Antibody substitutions against a VOC family protein

The target is a VOC family protein from Bacteroidota: MTDSSTFIYSTVPVIATHNIEKSLSYYSEILGFSVDFKYGDPLTYAGVKSGNAEIYFTLDPDMAQLFQKEECNPEIFIWVVDAGHLFNIHAANGAEIIEPVSDRPWGARQYVVREINGYHLKFAQAL

The starting antibody Fv, numbered sequentially along each chain: VH: EVQLQESGPSLVKPSQTLSLTCSVTGDSITRGYNSWIRKFPGNKLEYMGYIDYDGDTSYHPSLKSRISITRDTSKNQYYLQLNSVTTEDTATYYCASEAPEVWGAGTTVTVSS VL: DIVLTQSPATLSVTPGDSVSLSCRASQSVEVSLHWYQQKSHESPRLLIKYAKNRASGIPSRFSGSGSGTDFTLSINSVETEDFGMYFCQQLSKLPYTFGGGTKLEIK

Predicted starting complex, target first:
Amino acid sequence: MTDSSTFIYSTVPVIATHNIEKSLSYYSEILGFSVDFKYGDPLTYAGVKSGNAEIYFTLDPDMAQLFQKEECNPEIFIWVVDAGHLFNIHAANGAEIIEPVSDRPWGARQYVVREINGYHLKFAQAL
Amino acid sequence: EVQLQESGPSLVKPSQTLSLTCSVTGDSITRGYNSWIRKFPGNKLEYMGYIDYDGDTSYHPSLKSRISITRDTSKNQYYLQLNSVTTEDTATYYCASEAPEVWGAGTTVTVSS
Amino acid sequence: DIVLTQSPATLSVTPGDSVSLSCRASQSVEVSLHWYQQKSHESPRLLIKYAKNRASGIPSRFSGSGSGTDFTLSINSVETEDFGMYFCQQLSKLPYTFGGGTKLEIK
């Protein structure tokens, strides 16, 4: 058995946005995250969390405009406990579903949301 | 305003392949997912499958061995291919986008010798 | 497959009546249920998505309720343009099955 040691704790995606307050409101009201922190006056950085999952936002209007054009959409992969149930919550709250929930041949139940800044959030449950 | 229009043959012989085109205007087919649905005589609707924003597909399990949904993003079109048809495949075929929220006008396909 | 049972099969009413159409699923679909209207010689029209959310441009006389296995489409004060077929569809699990439909017709 090879000994495997890692000093990496986690990774956190950072989303470029035109408006941090609107991103925080969308993530809390539509997607069910909690606001974790805000930074700057005016705000230039903020974060949301749901359990151990964290997403940060940076004020970057030029990059945000690029991703909202639908031609270059970054994807964030998010493991969840129950993708079917979370799909119903997000869809009922009015999230933009760009891939409906389904079981994929590689053993994941997943769906995809286009979030307010044009990023693709892929929510998946291992089957 | 998003619009979808089906095109293809109205008559197909048994054992042949049914091929239909959905032409989409007003939005890109890469913004979400796009479906094929059919309505049998007697008002029974069947969801056949979809192709999503990145080209992945999901199909009705009973059709999986015979169906193919593909697209051409440069033409903003997506396609249905249904192999080895029988008279039971006689139906009005619809393409539709999103929920489905926007439906094409439908095209009636008769499978008959 | 999830079976959707719509009742009644036919509902005869006079314009101005208020009606309720039923859709019952063979297993829970949570809120993943849509309602469609289809008039003669027209394509289906989405009325309600995810059990209760009216689609864009749908008049407020249409409303949906329910979750799990029992769903209702209500039409408050039926208008002459409302006559036609109504279908429910579940989007919880492929195949995304439809109900058999309810025909709303003039008495």
């Amino acid at each position: 058995m090879t000994d495997s040691s890692t000093f990496i704790y986690s990774t956190v995606p950072v989303i470029a946005t035109h408006n941090i307050e609107k991103s925080l409101s969308y993530y809390s009201e539509i997607l069910g995250f909690s606001v974790d922190f805000k930074y700057g006056d005016p705000l230039t950085y903020a974060g949301v969390k749901s359990g151990n999952a964290e997403i940060y936002f940076t004020l970057d209007p030029d990059m945000a405009q690029l991703f909202q054009k639908e031609e270059c959409n970054p994807e964030i992969f998010i493991w969840v406990v129950d993708a079917g149930h979370l799909f119903n919550i997000h869809a009922a709250n009015g999230a933009e579903i760009i891939e409906p929930v389904s079981d994929r041949p590689w053993g994941a139940r997943q769906y995809v949301v286009r979030e307010i800044n044009g990023y693709h959030l892929k929510f998946a449950q291992a089957l | 305003e998003v619009q979808l229009q089906e095109s293809g043959p109205s008559l197909v012989k048994p054992s042949q392949t049914l091929s239909l085109t959905c032409s989409v205007t007003g939005d890109s087919i890469t913004r979400g997912y796009n479906s094929w649905i059919r309505k049998f005589p007697g008002n029974k609707l069947e969801y056949m499958g979809y192709i999503d924003y990145d080209g992945d597909t999901s199909y009705h399990p009973s059709l999986k061995s015979r169906i193919s949904i593909t697209r051409d993003t440069s033409k903003n079109q997506y396609y249905l291919q249904l192999n080895s048809v029988t008279t039971e495949d006689t139906a009005t075929y619809y393409c539709a986008s999103e929920a489905p929220e926007v439906w094409g006008a439908g095209t009636t396909v008769t499978v008959s010798s | 497959d999830i079976v959707l049972t719509q009742s009644p099969a036919t509902l005869s009413v006079t314009p101005g009546d208020s009606v309720s159409l039923s859709c019952r699923a063979s297993q829970s679909v949570e809120v993943s249920l849509h309602w469609y209207q289809q008039k003669s010689h027209e394509s289906p029209r989405l009325l309600i998505k995810y059990a209760k959310n009216r689609a864009s441009g749908i008049p407020s006389r249409f409303s949906g309720s329910g979750s799990g296995t029992d769903f209702t489409l209500s039409i408050n004060s039926v208008e002459t343009e409302d006559f036609g077929m109504y279908f429910c569809q579940q989007l919880s699990k492929l195949p995304y099955t439809f109900g058999g439909g309810t025909k709303l017709e003039i008495k």

All structures and binding outcomes here are computed predictions, not laboratory measurements.

1. Problem: How does heavy-chain R31T + light-chain V31L compare with the starting design? Solution: It is predicted to bind worse. Heavy-chain Arg31, in CDR-H1, forms salt bridges with target Glu70 and Glu96, while neutral threonine keeps only the backbone hydrogen bond to target Arg114. In CDR-L1, leucine keeps valine's backbone bond to target Asn88 but loses its packing. These losses probably outweigh new hydrogen bonds elsewhere to target Glu71 and Asn88. The start remains the running best.

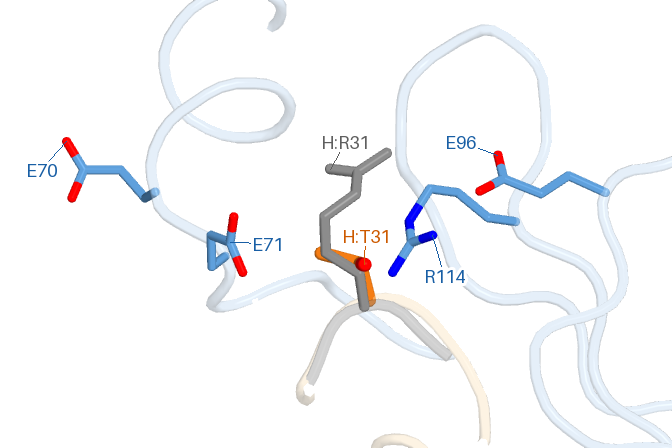
Heavy-chain R31T near target Glu70, Glu96 and Arg114, with the old side chain gray, the new one orange and target residues blue. Only one of the repeated predictions is pictured each time, with dashes for its possible hydrogen bonds; the text follows the consensus of the predictions, so the two can differ.

2. Problem: What does heavy-chain S58I + light-chain E30S do? Solution: The predicted effect is strongly negative. Isoleucine cannot make the hydrogen bond from heavy-chain Ser58 to target Arg104. Light-chain Glu30 bonds to target His85 and rests against Asn88 on the same helix, a reach that serine may lack. No reliable pose emerges, so these explanations rest on the old contacts.

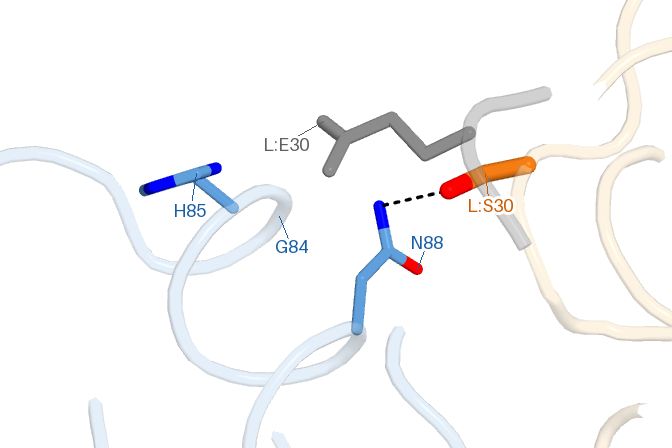
Light-chain E30S beside target Gly84, His85 and Asn88.

3. Problem: How does heavy-chain T30D + D52H fare? Solution: It comes out far behind in the prediction, with its placement uncertain. Heavy-chain Thr30 only grazes target Arg114, while Asp52, in CDR-H2, presses against the like-charged target Glu99. Histidine removes that repulsion, but its ring may fit poorly, or the new Asp30 may disturb a region rich in target glutamates.

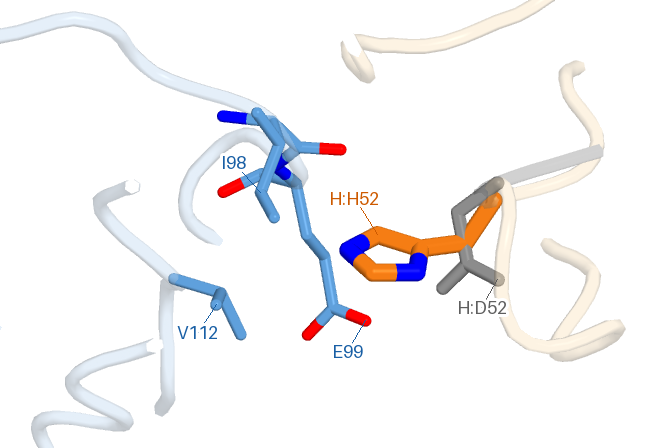
Heavy-chain D52H, overlaid on the earlier pose, near target Ile98, Glu99 and Val112.

4. Problem: What follows from heavy-chain Y33A + light-chain N53K? Solution: The pair is predicted to destabilize the complex greatly. Alanine removes the heavy-chain ring lying against target Pro100. A long, charged lysine replaces the CDR-L2 amide that bonds to the backbone of target Ala92. Either could matter, and there is no dependable model to tell them apart.

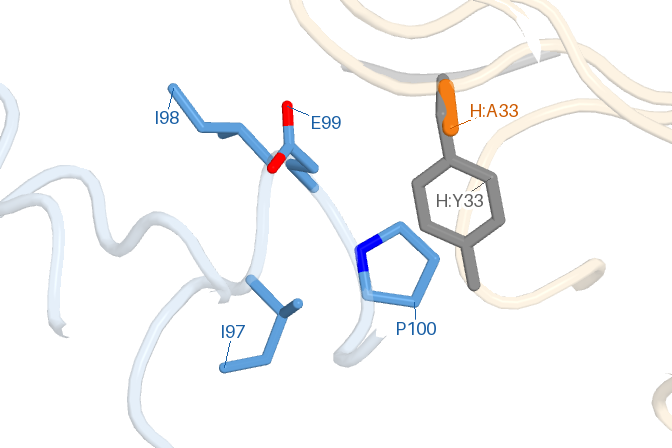
Heavy-chain Y33A, overlaid on the earlier pose, beside target Ile98, Glu99 and Pro100.

5. Problem: What about heavy-chain Y33Q + S58D + light-chain L94P? Solution: This mutant is computed to be highly unfavorable and has no convincing pose. Glutamine offers target Pro100 no aromatic face. Heavy-chain Asp58 could in principle pair with target Arg104, but no benefit shows in this combination. Light-chain Leu94 only brushes target Ser102, though proline there may reshape CDR-L3.

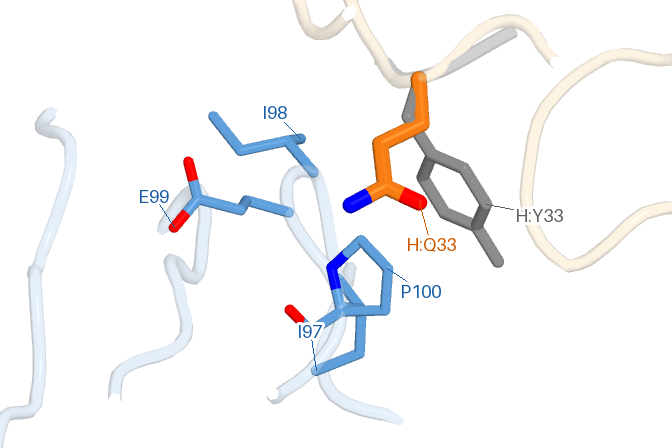
Heavy-chain Y33Q, overlaid on the earlier pose, near target Ile97, Ile98 and Pro100.

6. Problem: How does heavy-chain Y33S + Y50L + light-chain Y50K compare? Solution: It is predicted to bind far worse. Both heavy-chain rings covering target Pro100 disappear, along with the hydroxyl bonding to target Ser102. Light-chain lysine brings a charge where tyrosine lies against nonpolar target Phe87 and Ala91. Lost packing is a plausible cause, although the mutant cannot be placed reliably.

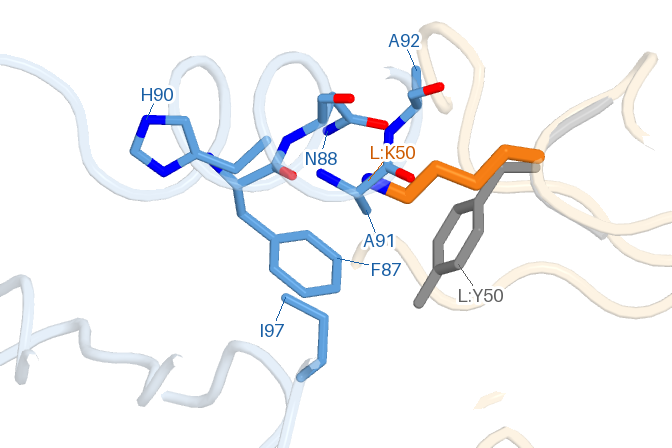
Light-chain Y50K, overlaid on the earlier pose, near target Phe87, Ala91 and Ala92.

7. Problem: What is the effect of heavy-chain Y53R + S58D + light-chain Y96Q? Solution: The prediction puts it far behind, without a clear binding arrangement. Heavy-chain Tyr53 nestles among target Ile98, Glu99, Val112 and His120 and bonds to Glu75. Arginine suits the nearby acids but probably fills this partly nonpolar site poorly. The hydrogen bonds from heavy-chain Ser58 to target Arg104 and from light-chain Tyr96 to the target Val101 backbone are also at risk.

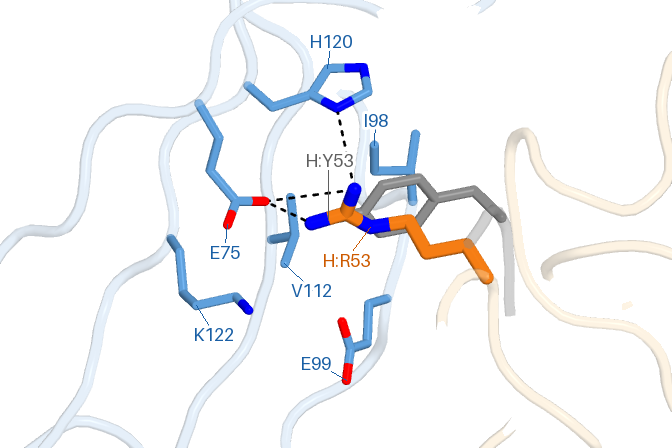
Heavy-chain Y53R among target Glu75, Ile98, Val112 and His120.

8. Problem: How does heavy-chain D52N + Y53E + light-chain E30D perform? Solution: The predicted effect is severely negative, and the pose is unresolved. Heavy-chain Asn52 removes a charge beside target Glu99, but Glu53 adds one near target Glu75 and Glu99 while giving up the ring. Light-chain Asp30, shorter than glutamate, may also fall short of target His85.

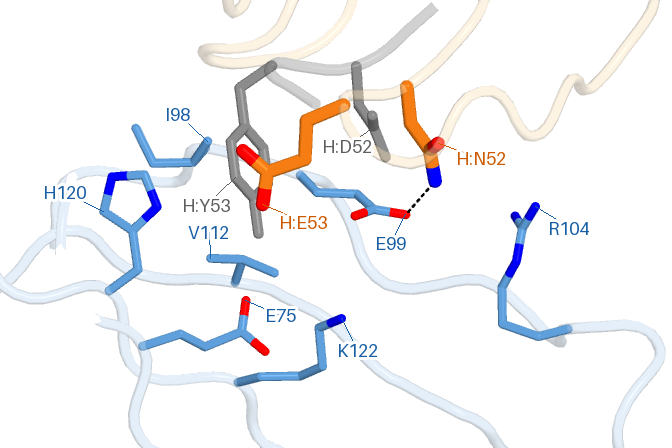
Heavy-chain Y53E + D52N near target Glu75, Glu99 and His120.

9. Problem: What does heavy-chain D52N + light-chain A55G do? Solution: It is predicted to stabilize the complex and becomes the running best. Heavy-chain Asn52 keeps aspartate's packing against target Glu99 without the repulsion. Heavy-chain Asp56 trades its own proximity to Glu99 for a salt bridge with target Arg104, although the links from heavy-chain Arg31 to target Glu96 and heavy-chain Tyr50 to target Ser102 lapse. Light-chain position 55 has no lasting target contact before or after. Charge relief with little change in size is the likely explanation, but neither substitution is tested alone.

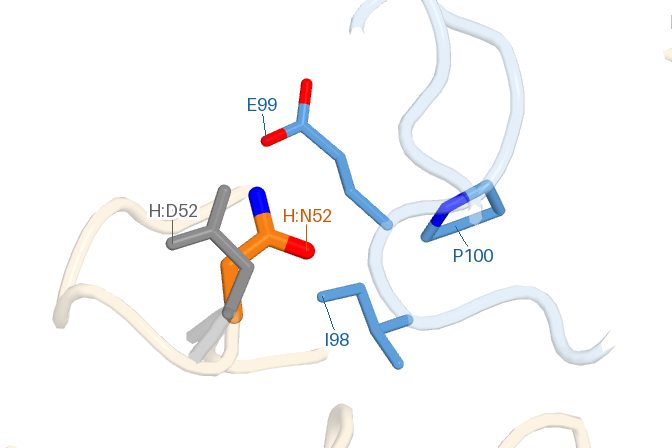
Heavy-chain D52N beside target Ile98, Glu99 and Pro100.

10. Problem: How does heavy-chain Y33E + Y53E + light-chain E30D fare on the running best? Solution: It is computed to be very unfavorable. Heavy-chain Tyr33 now covers target Ile98 as well as Pro100, and Tyr53 still fills its site. Replacing both with acids near target Glu99 probably exchanges packing for repulsion, while light-chain Asp30 may weaken the bond to target His85. No trustworthy pose is available to check this.

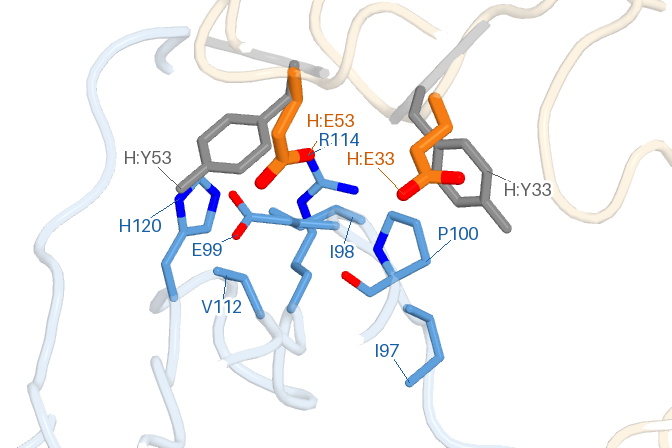
Heavy-chain Y53E + Y33E, overlaid on the earlier pose, near target Ile98, Glu99 and Pro100.

11. Problem: What follows from heavy-chain G32P + light-chain S32T + N53D? Solution: Binding is predicted to be much worse, with no settled pose. Heavy-chain Gly32 hardly meets target Ile98, but proline restricts the backbone. Light-chain Ser32 bonds to target Asn88 through both backbone and side chain, which threonine's extra methyl might hinder. Light-chain Asp53 lacks the amide donor that probably engages the backbone of target Ala92.

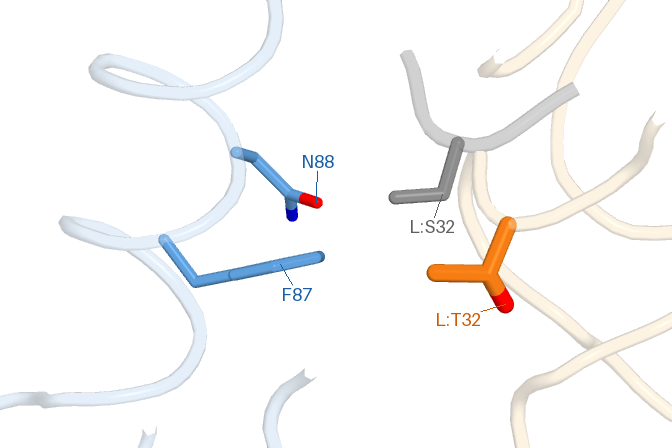
Light-chain S32T beside target Phe87 and Asn88.

12. Problem: How does heavy-chain Y33A + light-chain Y50F compare? Solution: It comes out behind in the prediction. Light-chain Phe50 preserves tyrosine's packing on target Phe87 and Ala91. Heavy-chain Ala33 gains a backbone-to-backbone hydrogen bond with target Ile98 but loses the packing on Ile98 and Pro100. New heavy-chain bonds to target Ser102 and Arg104 do not compensate, which suggests that the missing ring is the main cost.

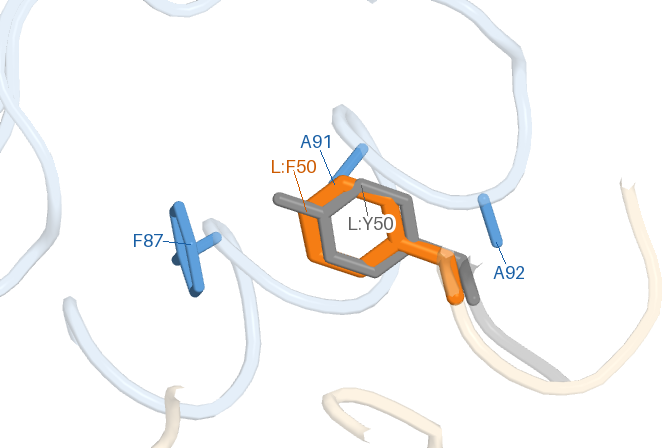
Light-chain Y50F beside target Phe87, Ala91 and Ala92.

13. Problem: What is the effect of heavy-chain G32L + light-chain Y96F? Solution: It is predicted to destabilize the complex markedly, leaving the pose in doubt. In the running best, heavy-chain Gly32 only skims target Ile98, and light-chain Tyr96 only skims target Pro100 and Val101, so the contacts do not explain the result. As with proline, leucine may disrupt a loop that needs glycine.

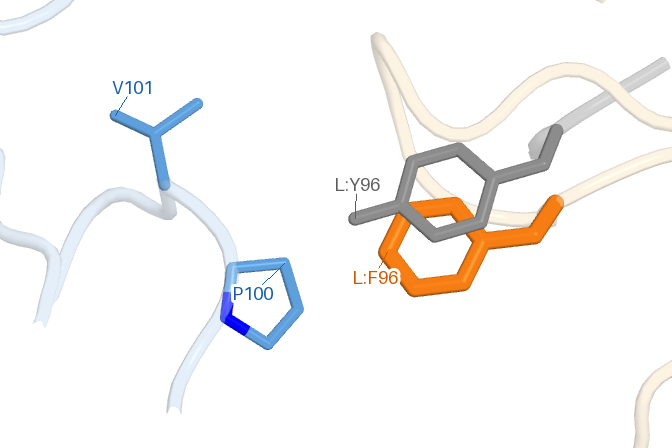
Light-chain Y96F near target Pro100 and Val101.

14. Problem: How does heavy-chain S58Y + light-chain L91V + S92N fare? Solution: It comes out ahead in the prediction and becomes the running best. In CDR-L3, Asn92 bonds to target Asn88, whereas serine only brushed target Val101, and light-chain Leu94 now packs against target Ser102. Light-chain Val91, like leucine, hardly reaches target Phe87. Heavy-chain Tyr58 loses serine's by now faint contact with target Arg104. The new amide bond may help, but the credit belongs to the combination.

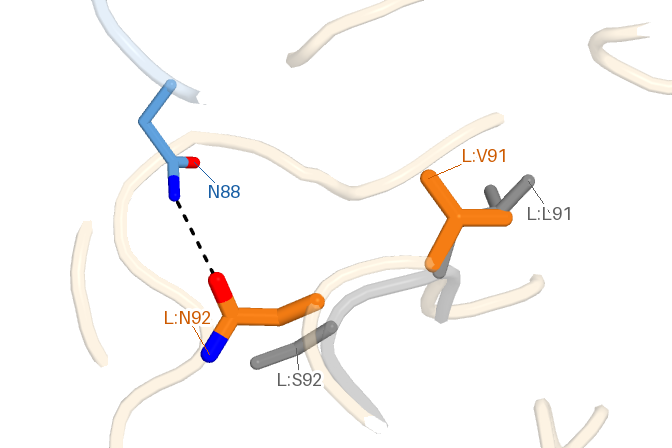
Light-chain S92N + L91V near target Asn88.

The overall best carries heavy-chain D52N + S58Y and light-chain A55G + L91V + S92N. It has a confidently modelled interface and is predicted to bind far better than the start: VH: EVQLQESGPSLVKPSQTLSLTCSVTGDSITRGYNSWIRKFPGNKLEYMGYINYDGDTYYHPSLKSRISITRDTSKNQYYLQLNSVTTEDTATYYCASEAPEVWGAGTTVTVSS VL: DIVLTQSPATLSVTPGDSVSLSCRASQSVEVSLHWYQQKSHESPRLLIKYAKNRGSGIPSRFSGSGSGTDFTLSINSVETEDFGMYFCQQVNKLPYTFGGGTKLEIK

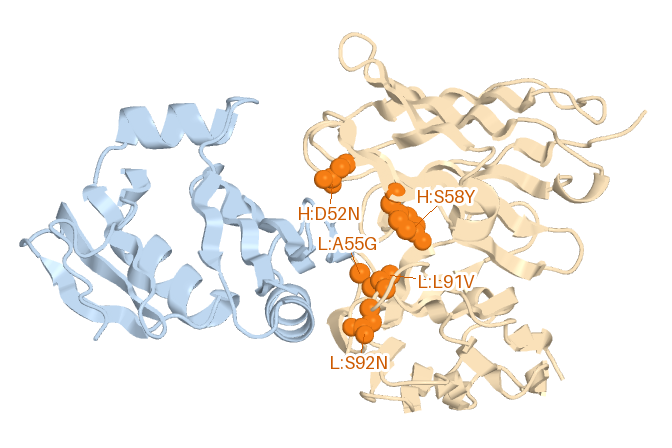
The whole final complex, with the target pale blue, the binder pale orange and the side chains that differ from the start as orange spheres.

For the heavy chain, the predictions favor aromatic rings at 33 and 50 over target Pro100, and at 53 against target Ile98, Val112 and His120. They favor a small neutral amide at 52 beside target Glu99, arginine at 31 for target Glu96, and aspartate at 56 for target Arg104.

For the light chain, they favor polar partners for the target helix: Glu30 for His85, Ser32 and Asn92 for Asn88, and Asn53 for the Ala92 backbone. An aromatic ring at light-chain 50 covers target Phe87 and Ala91.

The predictions argue against stripping these rings, adding acids near target Glu99, or replacing heavy-chain Gly32. Because every mutant combines substitutions, these preferences for individual positions remain inferences.